Interviewer: The target is a helix-turn-helix DNA binding domain protein from Caudoviricetes: MERRFLLQELRNEVWDIWVPPSQLHGLPESADSVDELREAIEKFANRQTWQWWRHFRIVTKDGGRVERWKTKPGRAVKIRRKS

The starting binder is a nanobody of 126 residues: QVQLVESGGGLVQAGGSLRLSCAASGRTSSIHAIGWFRQAQGKEREFVATIFFFIGFTYYTNSVKGRFTISRDDATNTVYLQMNSLKPEDTAIYYCAAIVRPKDITVDDERTYKYWGQGTQVTVSS

A model of the two together, with the target as the first chain:
């Protein structure tokens, strides 16, 4: 199924390595709207048990960056992009 | 500057095993990771697995976890894909590809991979 937006999770910050999010946590890899992915990230934060921040980004299918997010238990925070 | 050559493809019955090899030559010190993609007839090419050389990291697409193992042999600059418990759905042309850039890596995105082999056919009969 081909979708307009992808969700990615940061795996290694030194090498800036991004992977599809773990399906064990019910996170979709893609969606047709940004709102759908935002809701999934917020819902995931309510299930997260690890106390360290996890980092996500929403990109277009062609690799354009849309939004960056971080989560910890009970909190999902959109990271402000610098212009 | 980097050349990749796949080998080990062939015909195998469902439930069987096959090991693919990806031999790298040229400026191999620039390679940070080698991965495998596959393309079934009539479908888009899809990510299978990648191994990173310097950070001890491997990553697999969900449909192959537990069945496929990616590994490397530094002495021969060769990466292997051991494919066990093969299914007809695994039938495809398998390509190896190399990451040479130092950051902004998306593991399952073909655009991350600069050099590509020509592919080797794997056919799994029922």

Where do they meet?

Designer: The structures and binding effects described here are all inferred by computation rather than observed. Numbering runs sequentially along each chain, without an antibody scheme.

The site centres on the target's strand from D16 to V19, flanked by loop residues W15 and P20. In the binder's CDR3, I105 and V107 pair with that strand through backbone hydrogen bonds, while D104, T106 and R111 reach a charged patch formed by target R57, K61, D62 and R65. CDR2 lays mostly aromatic side chains against target R11, W15, I17, V19 and P20, and H32 of CDR1 also meets W15.

Interviewer: The first trial combines F52→V, F57→M and V107→L in the binder. How would you characterise the effect?

Designer: Predicted binding suffers. In the starting design, binder F52 rests on target I17 and binder F57 on target R11, while binder V107 pairs with the target's W18 backbone and touches its V19. The variant cannot be placed reliably. Losing both aromatic rings may leave the site poorly covered, but no swap can be blamed individually.

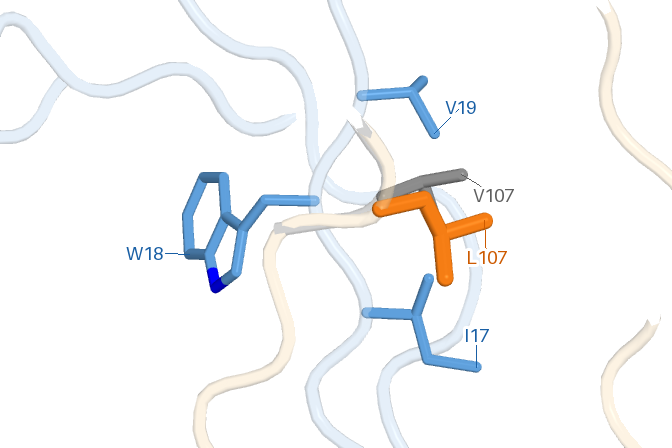
Binder V107→L near target I17, W18 and V19, with the old side chain gray, the new one orange and target residues blue. Dashes in these pictures mark polar contacts in a single prediction; the description keeps to bonds found in a majority of the models.

Interviewer: Does F57→Q alone make this a better binder?

Designer: No, it is predicted to be a worse one. The CDR2 phenylalanine lies against target R11, whose long side chain and flat tip suit an aromatic neighbour. Glutamine is flexible and polar, and probably cannot supply that surface, although the modelled complex is too uncertain to show its contacts.

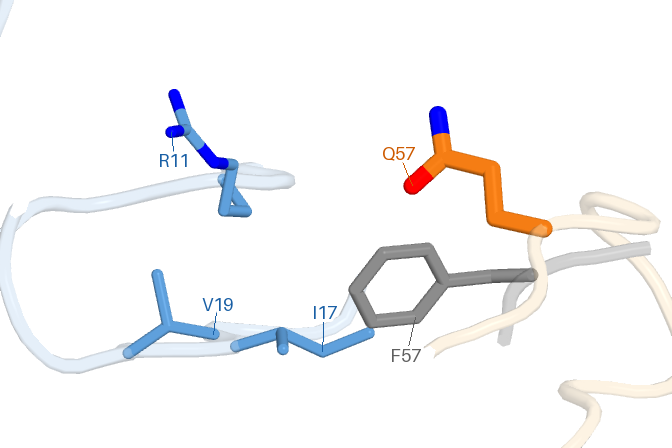
Binder F57→Q with target R11, I17 and V19.

Interviewer: Can you tell me whether Y59→R makes it a weaker binder?

Designer: Yes, weaker in the prediction. Y59, also in CDR2, covers target V19 and P20 and hydrogen bonds to the P20 backbone. No dependable arrangement emerges with arginine. A flexible, charged chain is plausibly a poor substitute for a ring on this nonpolar patch.

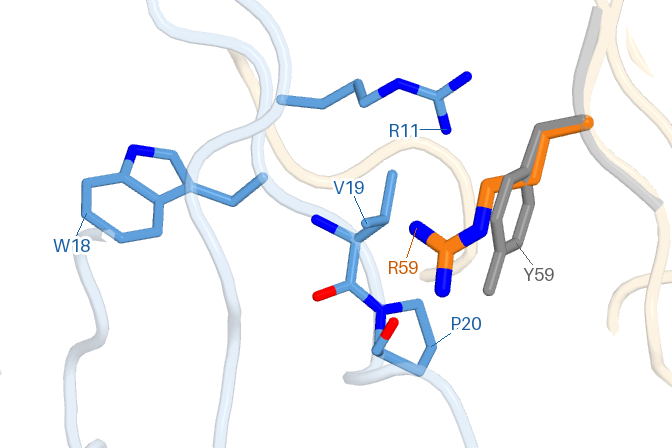
Binder Y59→R, laid onto the earlier design's pose, with target R11, W18, V19 and P20.

Interviewer: What do Y59→Q, P102→L and V107→D do to affinity?

Designer: They reduce the predicted affinity, and the binder's position becomes uncertain. Binder P102 only grazes target W15 to begin with, but binder Y59 and V107 both touch target V19. Making one polar and the other charged may deprive that valine of suitable neighbours.

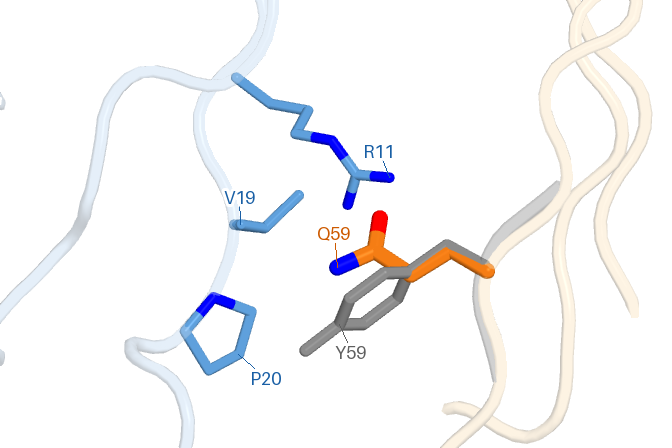
Binder Y59→Q, superimposed on the earlier design's pose, with target R11, V19 and P20.

Interviewer: Could D104→P, I105→L and T106→W weaken the interaction?

Designer: Yes, they are expected to weaken it. In this CDR3 stretch, D104 forms salt bridges with target R57 and R65, I105 pairs with the target strand, and T106 hydrogen bonds to target R57. The new contacts are unresolved. Proline removes a charge and a backbone hydrogen bond donor, and tryptophan adds much bulk, so either could disturb the fit.

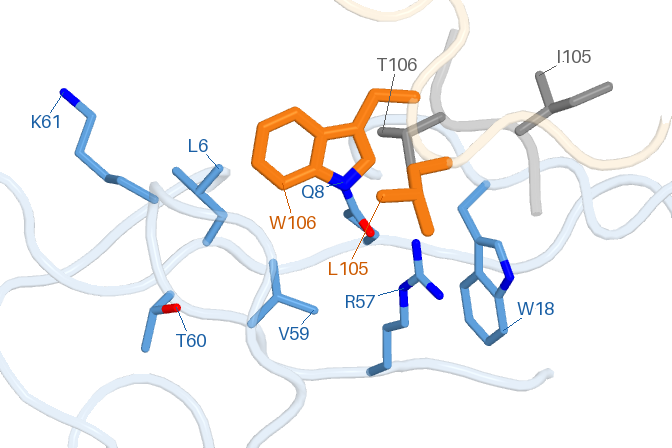
Binder T106→W and I105→L, with target residues including Q8, W18 and R57.

Interviewer: Characterise the effect of F57→E, D108→T and R111→S.

Designer: Computed binding suffers, with no trustworthy placement for the variant. Beforehand, binder F57 meets target R11, binder D108 meets target P20, and binder R111 hydrogen bonds to the backbone of target K61 and D62. Serine is probably too short for that reach. Glutamate might seem a natural partner for target R11, but it does not rescue this combination.

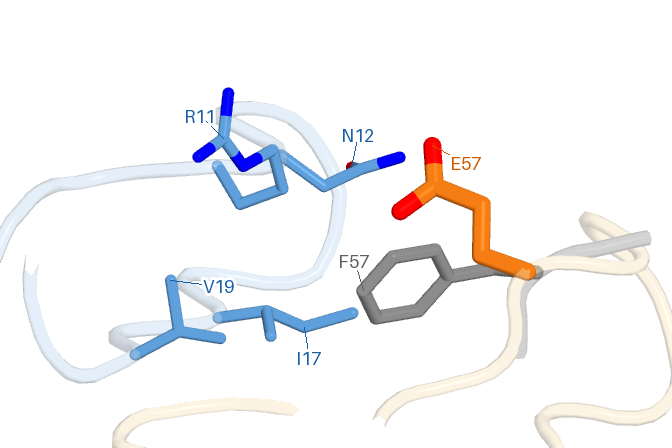
Binder F57→E with target R11, N12, I17 and V19.

Interviewer: Does F57→L make a better binder?

Designer: No, a worse one by prediction. Leucine keeps the position hydrophobic, yet its contacts cannot be assigned with confidence. Taken with the glutamine result, this suggests that the ring's size or flatness matters beside target R11. The starting design remains the current lead.

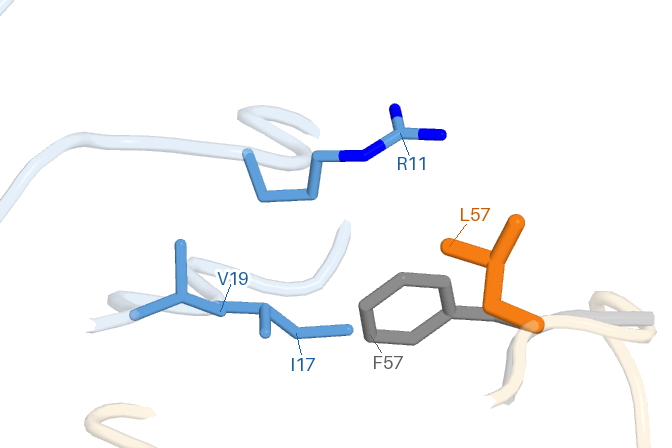
Binder F57→L with target R11, I17 and V19.

Interviewer: Is the binder weaker with P102→R, I105→N and D108→N?

Designer: It is predicted to be stronger, in fact, and all three CDR3 swaps enter the current lead. Binder R102 lies against target W15, which proline only brushes. Binder N105 gives up isoleucine's contact with target I17, but keeps the strand pairing and adds a hydrogen bond to the target's W15 backbone. Binder N108 touches target P20 as aspartate does, and binder I55 gains contact with target N12. Closer engagement around W15 may explain the gain, though this trial cannot apportion it.

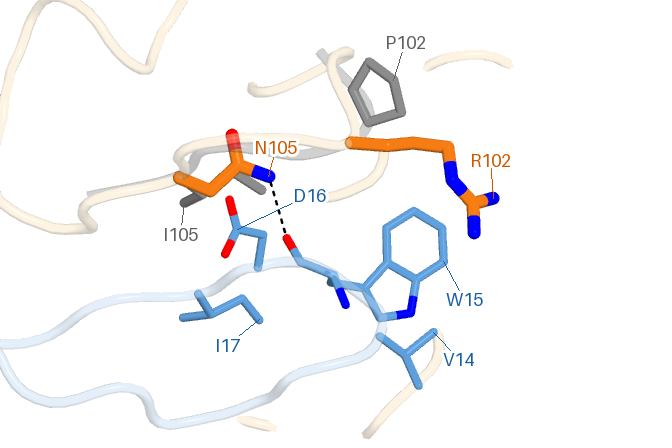
Binder I105→N and P102→R with target V14, W15, D16 and I17.

Interviewer: What happens to affinity with F54→V and D104→N?

Designer: Predicted affinity rises, and both swaps join the current lead. In CDR2, the smaller V54 still touches target W15. Binder N104 keeps its backbone hydrogen bond to target D16 and trades salt bridges with target R57 and R65 for a hydrogen bond to R57. In the starting design, the aspartate sits near the equally negative D16, so a neutral amide may ease repulsion. Either swap could be responsible, however.

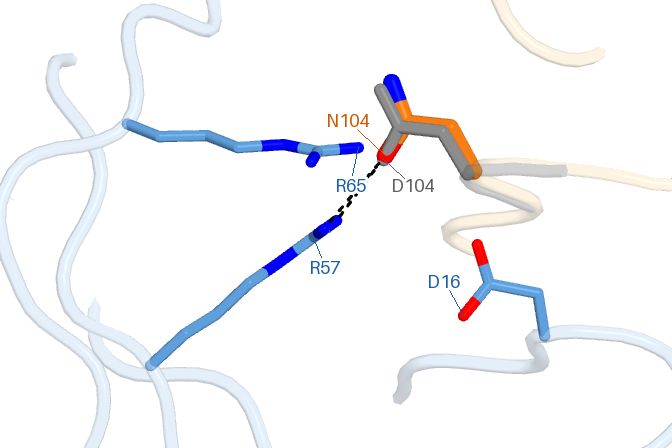
Binder D104→N with target D16, R57 and R65.

Interviewer: Could I55→L weaken the interaction?

Designer: Yes, the prediction is that it does. Both side chains touch target N12 and W15, so the differences lie elsewhere: binder F57 loses contact with target I17 and V19, while binder N105 picks up I17. Moving the side chain's branch point may shift how the rest of CDR2 settles.

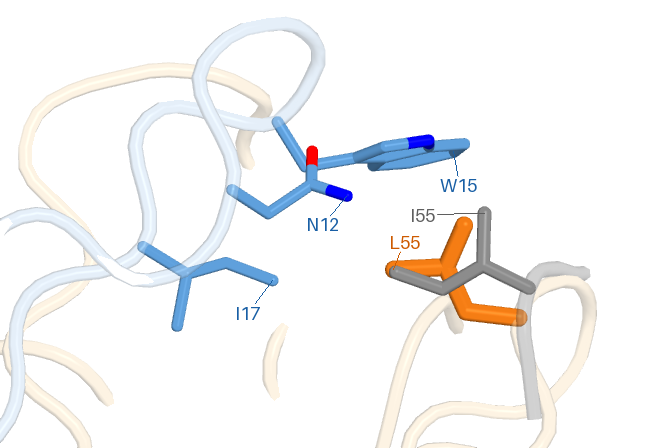
Binder I55→L with target N12, W15 and I17.

Interviewer: How would you describe the effect of N105→I?

Designer: Modelled binding suffers. Restoring isoleucine recovers contact with target I17 and preserves the strand pairing, but forfeits the hydrogen bond to the target's W15 backbone. Binder I55 also loses target N12, and binder F57 loses target V19. This isolated swap supports asparagine here, probably because its polar contact is worth more than extra hydrophobic surface.

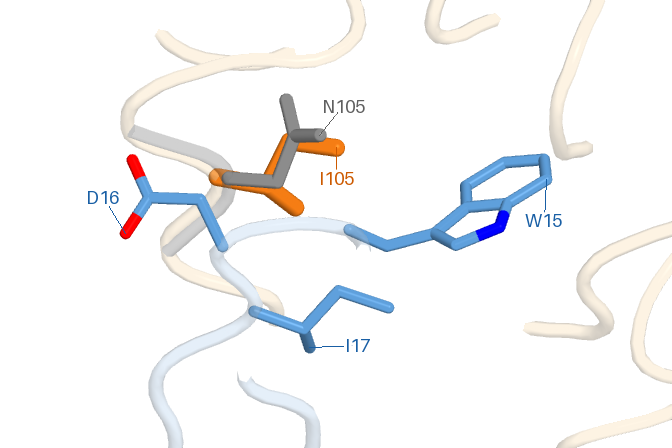
Binder N105→I with target W15, D16 and I17.

Interviewer: Do V54→I and R111→H improve the binder?

Designer: No, they are predicted to worsen it. Binder position 54 touches target W15 either way. Binder R111, though, rests against target D62 and hydrogen bonds to the K61 and D62 backbone, whereas histidine makes no lasting contact. Its shorter reach is the likelier cause, although the swaps come together.

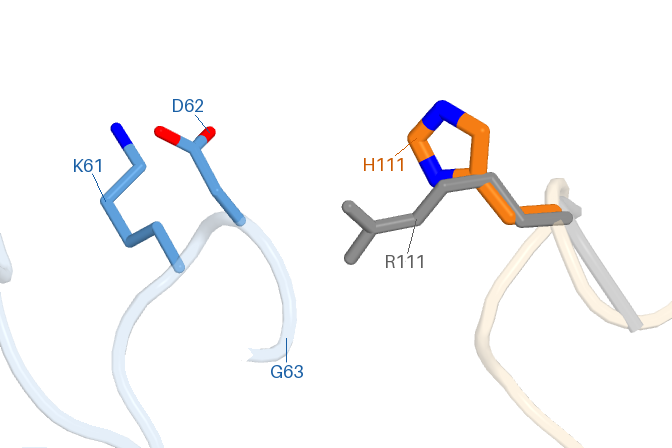
Binder R111→H with target K61, D62 and G63.

Interviewer: Would F57→Y, N104→K and R111→T make it a weaker binder?

Designer: Yes, far weaker by prediction, and the complex has no reliable geometry. In the current lead, F57 touches target R11, I17 and V19, where an added hydroxyl may fit poorly. Lysine replaces a hydrogen bonding partner of target R57 with a like charge, and threonine probably cannot reach the target's K61 and D62. Any of these could contribute.

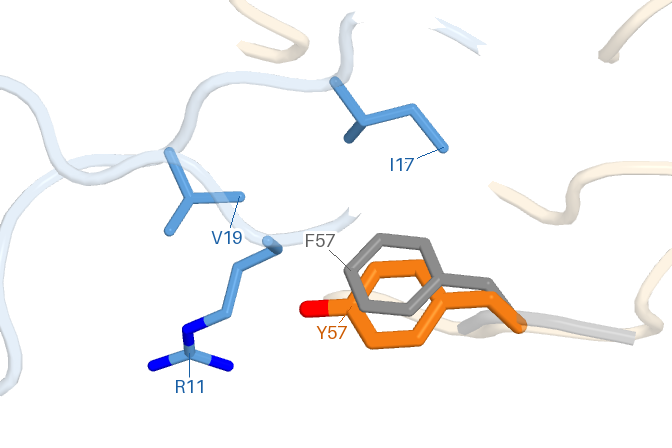
Binder F57→Y, laid onto the earlier design's pose, with target R11, I17 and V19.

Interviewer: What do R102→K, N104→Y and T106→S do to affinity?

Designer: They sharply reduce the computed affinity. The current lead has R102 against target W15, with its N104 and T106 both hydrogen bonding to target R57. The variant's contacts are uncertain, but lysine lacks arginine's flat tip for lying against tryptophan, and tyrosine may crowd the space beside target D16.

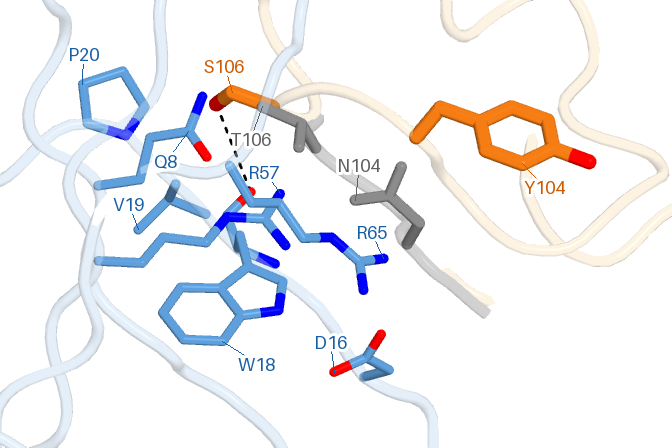
Binder N104→Y and T106→S, with target residues including D16, W18, R57 and R65.

Interviewer: Could F52→W with N105→F weaken the interaction?

Designer: Yes, the pair is expected to weaken it greatly. Binder F52 sits on target I17, and binder N105 bonds to the target backbone on either side of that residue. Enlarging both could overfill the space and prevent strand pairing, though there is no convincing model of the variant complex to confirm it.

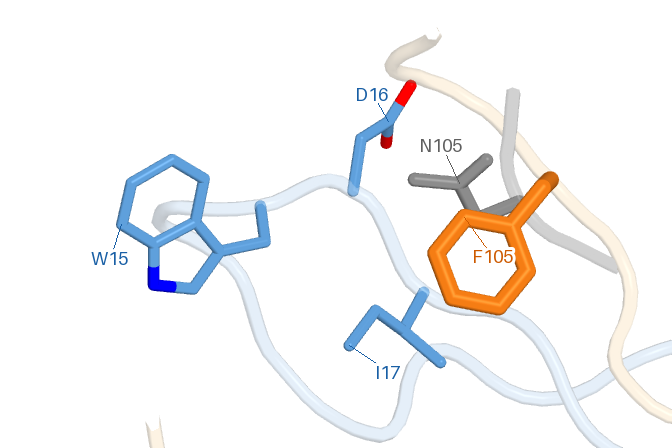
Binder N105→F with target W15, D16 and I17.

Interviewer: Characterise the effect of F57→L, R102→M and N108→I.

Designer: Predicted binding suffers badly, and where the binder sits is unclear. The swaps alter its contacts with target R11, I17 and V19, with W15, and with P20, respectively. All the replacements are hydrophobic, so that property alone seems insufficient. F57→L is already unfavourable in the starting design, but its share here is unknown.

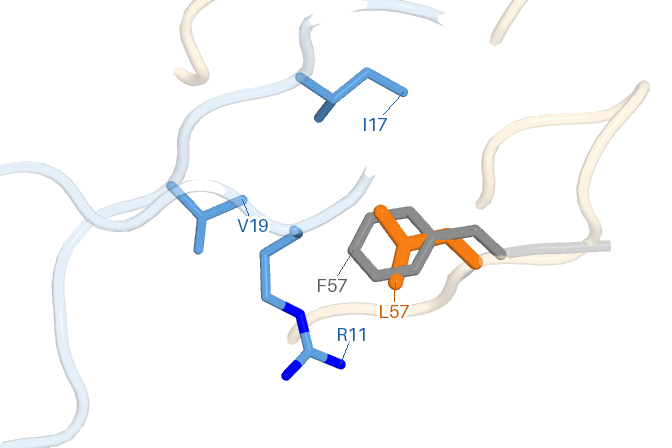
Binder F57→L beside target R11, I17 and V19.

Interviewer: Does V54→N together with F57→L make a better binder?

Designer: No, a far worse one in the prediction. Binder N54 still touches target W15, and binder L57 keeps target R11 and I17 but loses V19. A polar amide against tryptophan and reduced cover over the strand may both cost something, although these modest contact changes do not fully explain so large a drop.

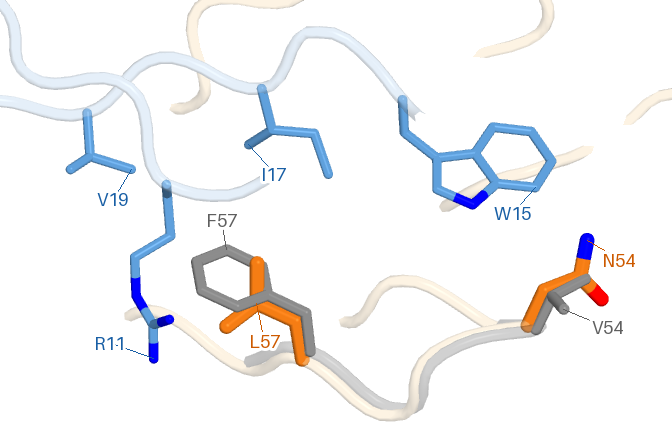
Binder F57→L and V54→N with target R11, W15, I17 and V19.

Interviewer: Can you tell me whether T106→V makes the binder weaker?

Designer: It actually makes it stronger, as computed, and joins the current lead. This CDR3 position gives up its hydrogen bond to target R57 and rests against target Q8 instead. Valine has nearly threonine's shape, with a methyl replacing the hydroxyl. Perhaps that hydrogen bond does not repay the cost of taking the hydroxyl out of water, especially with binder N104 still engaging R57.

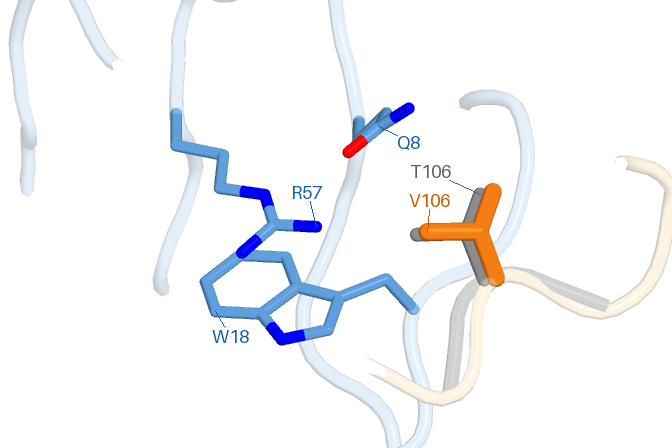
Binder T106→V with target Q8, W18 and R57.

Interviewer: What do H32→V and K103→R do to affinity?

Designer: They leave predicted affinity about the same, and neither is carried forward. Valine in CDR1 touches target W15 as histidine does, and binder position 103 only skims target D16 with either positive side chain. The similar contacts fit the similar outcome.

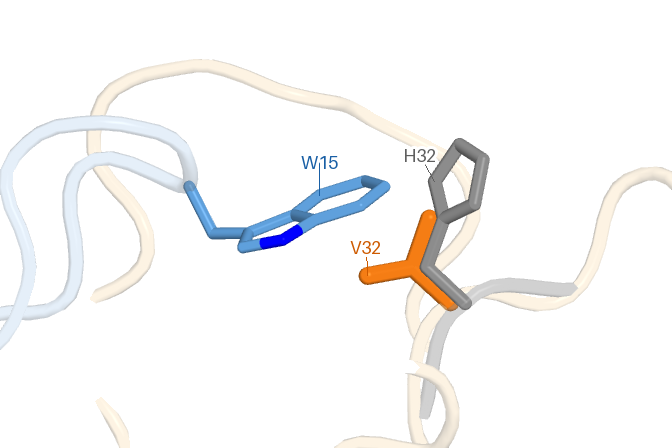
Binder H32→V with target W15.

Interviewer: Which design comes out best overall?

Designer: The one carrying F54→V, P102→R, D104→N, I105→N, T106→V and D108→N. It is predicted to bind far better than the start, with moderate confidence in its modelled interface.

Its sequence is: QVQLVESGGGLVQAGGSLRLSCAASGRTSSIHAIGWFRQAQGKEREFVATIFFVIGFTYYTNSVKGRFTISRDDATNTVYLQMNSLKPEDTAIYYCAAIVRRKNNVVNDERTYKYWGQGTQVTVSS

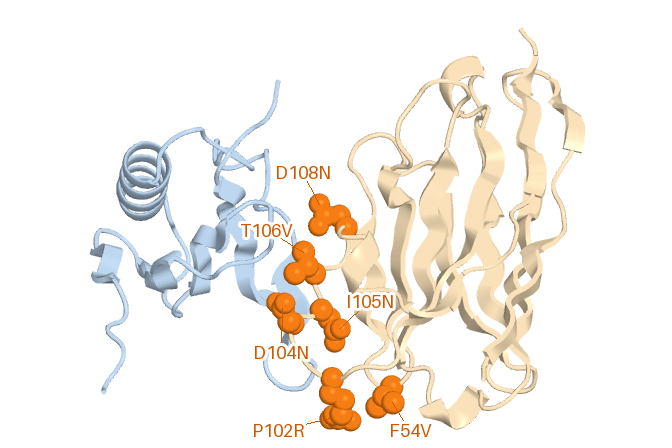
The whole final complex, with the target pale blue, the binder pale orange and side chains that differ from the start as orange spheres.

Interviewer: What does this target want from a binder?

Designer: The predictions favour a CDR3 whose positions 105 and 107 pair with the backbone of target D16 and W18. Single swaps support asparagine at binder 105, reaching the target's W15 backbone, and valine at binder 106, against target Q8. In CDR2 they support isoleucine at 55 beside target N12 and W15, phenylalanine at 57 over target R11 and I17, and tyrosine at 59 over target V19 and P20.

With less certainty, since the evidence comes from combined swaps, they favour binder V54 and R102 around target W15, binder F52 and V107 against target I17 and V19, neutral amides at binder 104 and 108, and a long arginine at binder 111 to reach the target's K61 and D62 backbone.

They disfavour stripping the rings from binder 57 or 59, even for a charge that looks complementary or another hydrophobic group. Combinations that put bulky aromatics at binder 104 to 106, or shorten binder R111, also fare poorly in the predictions.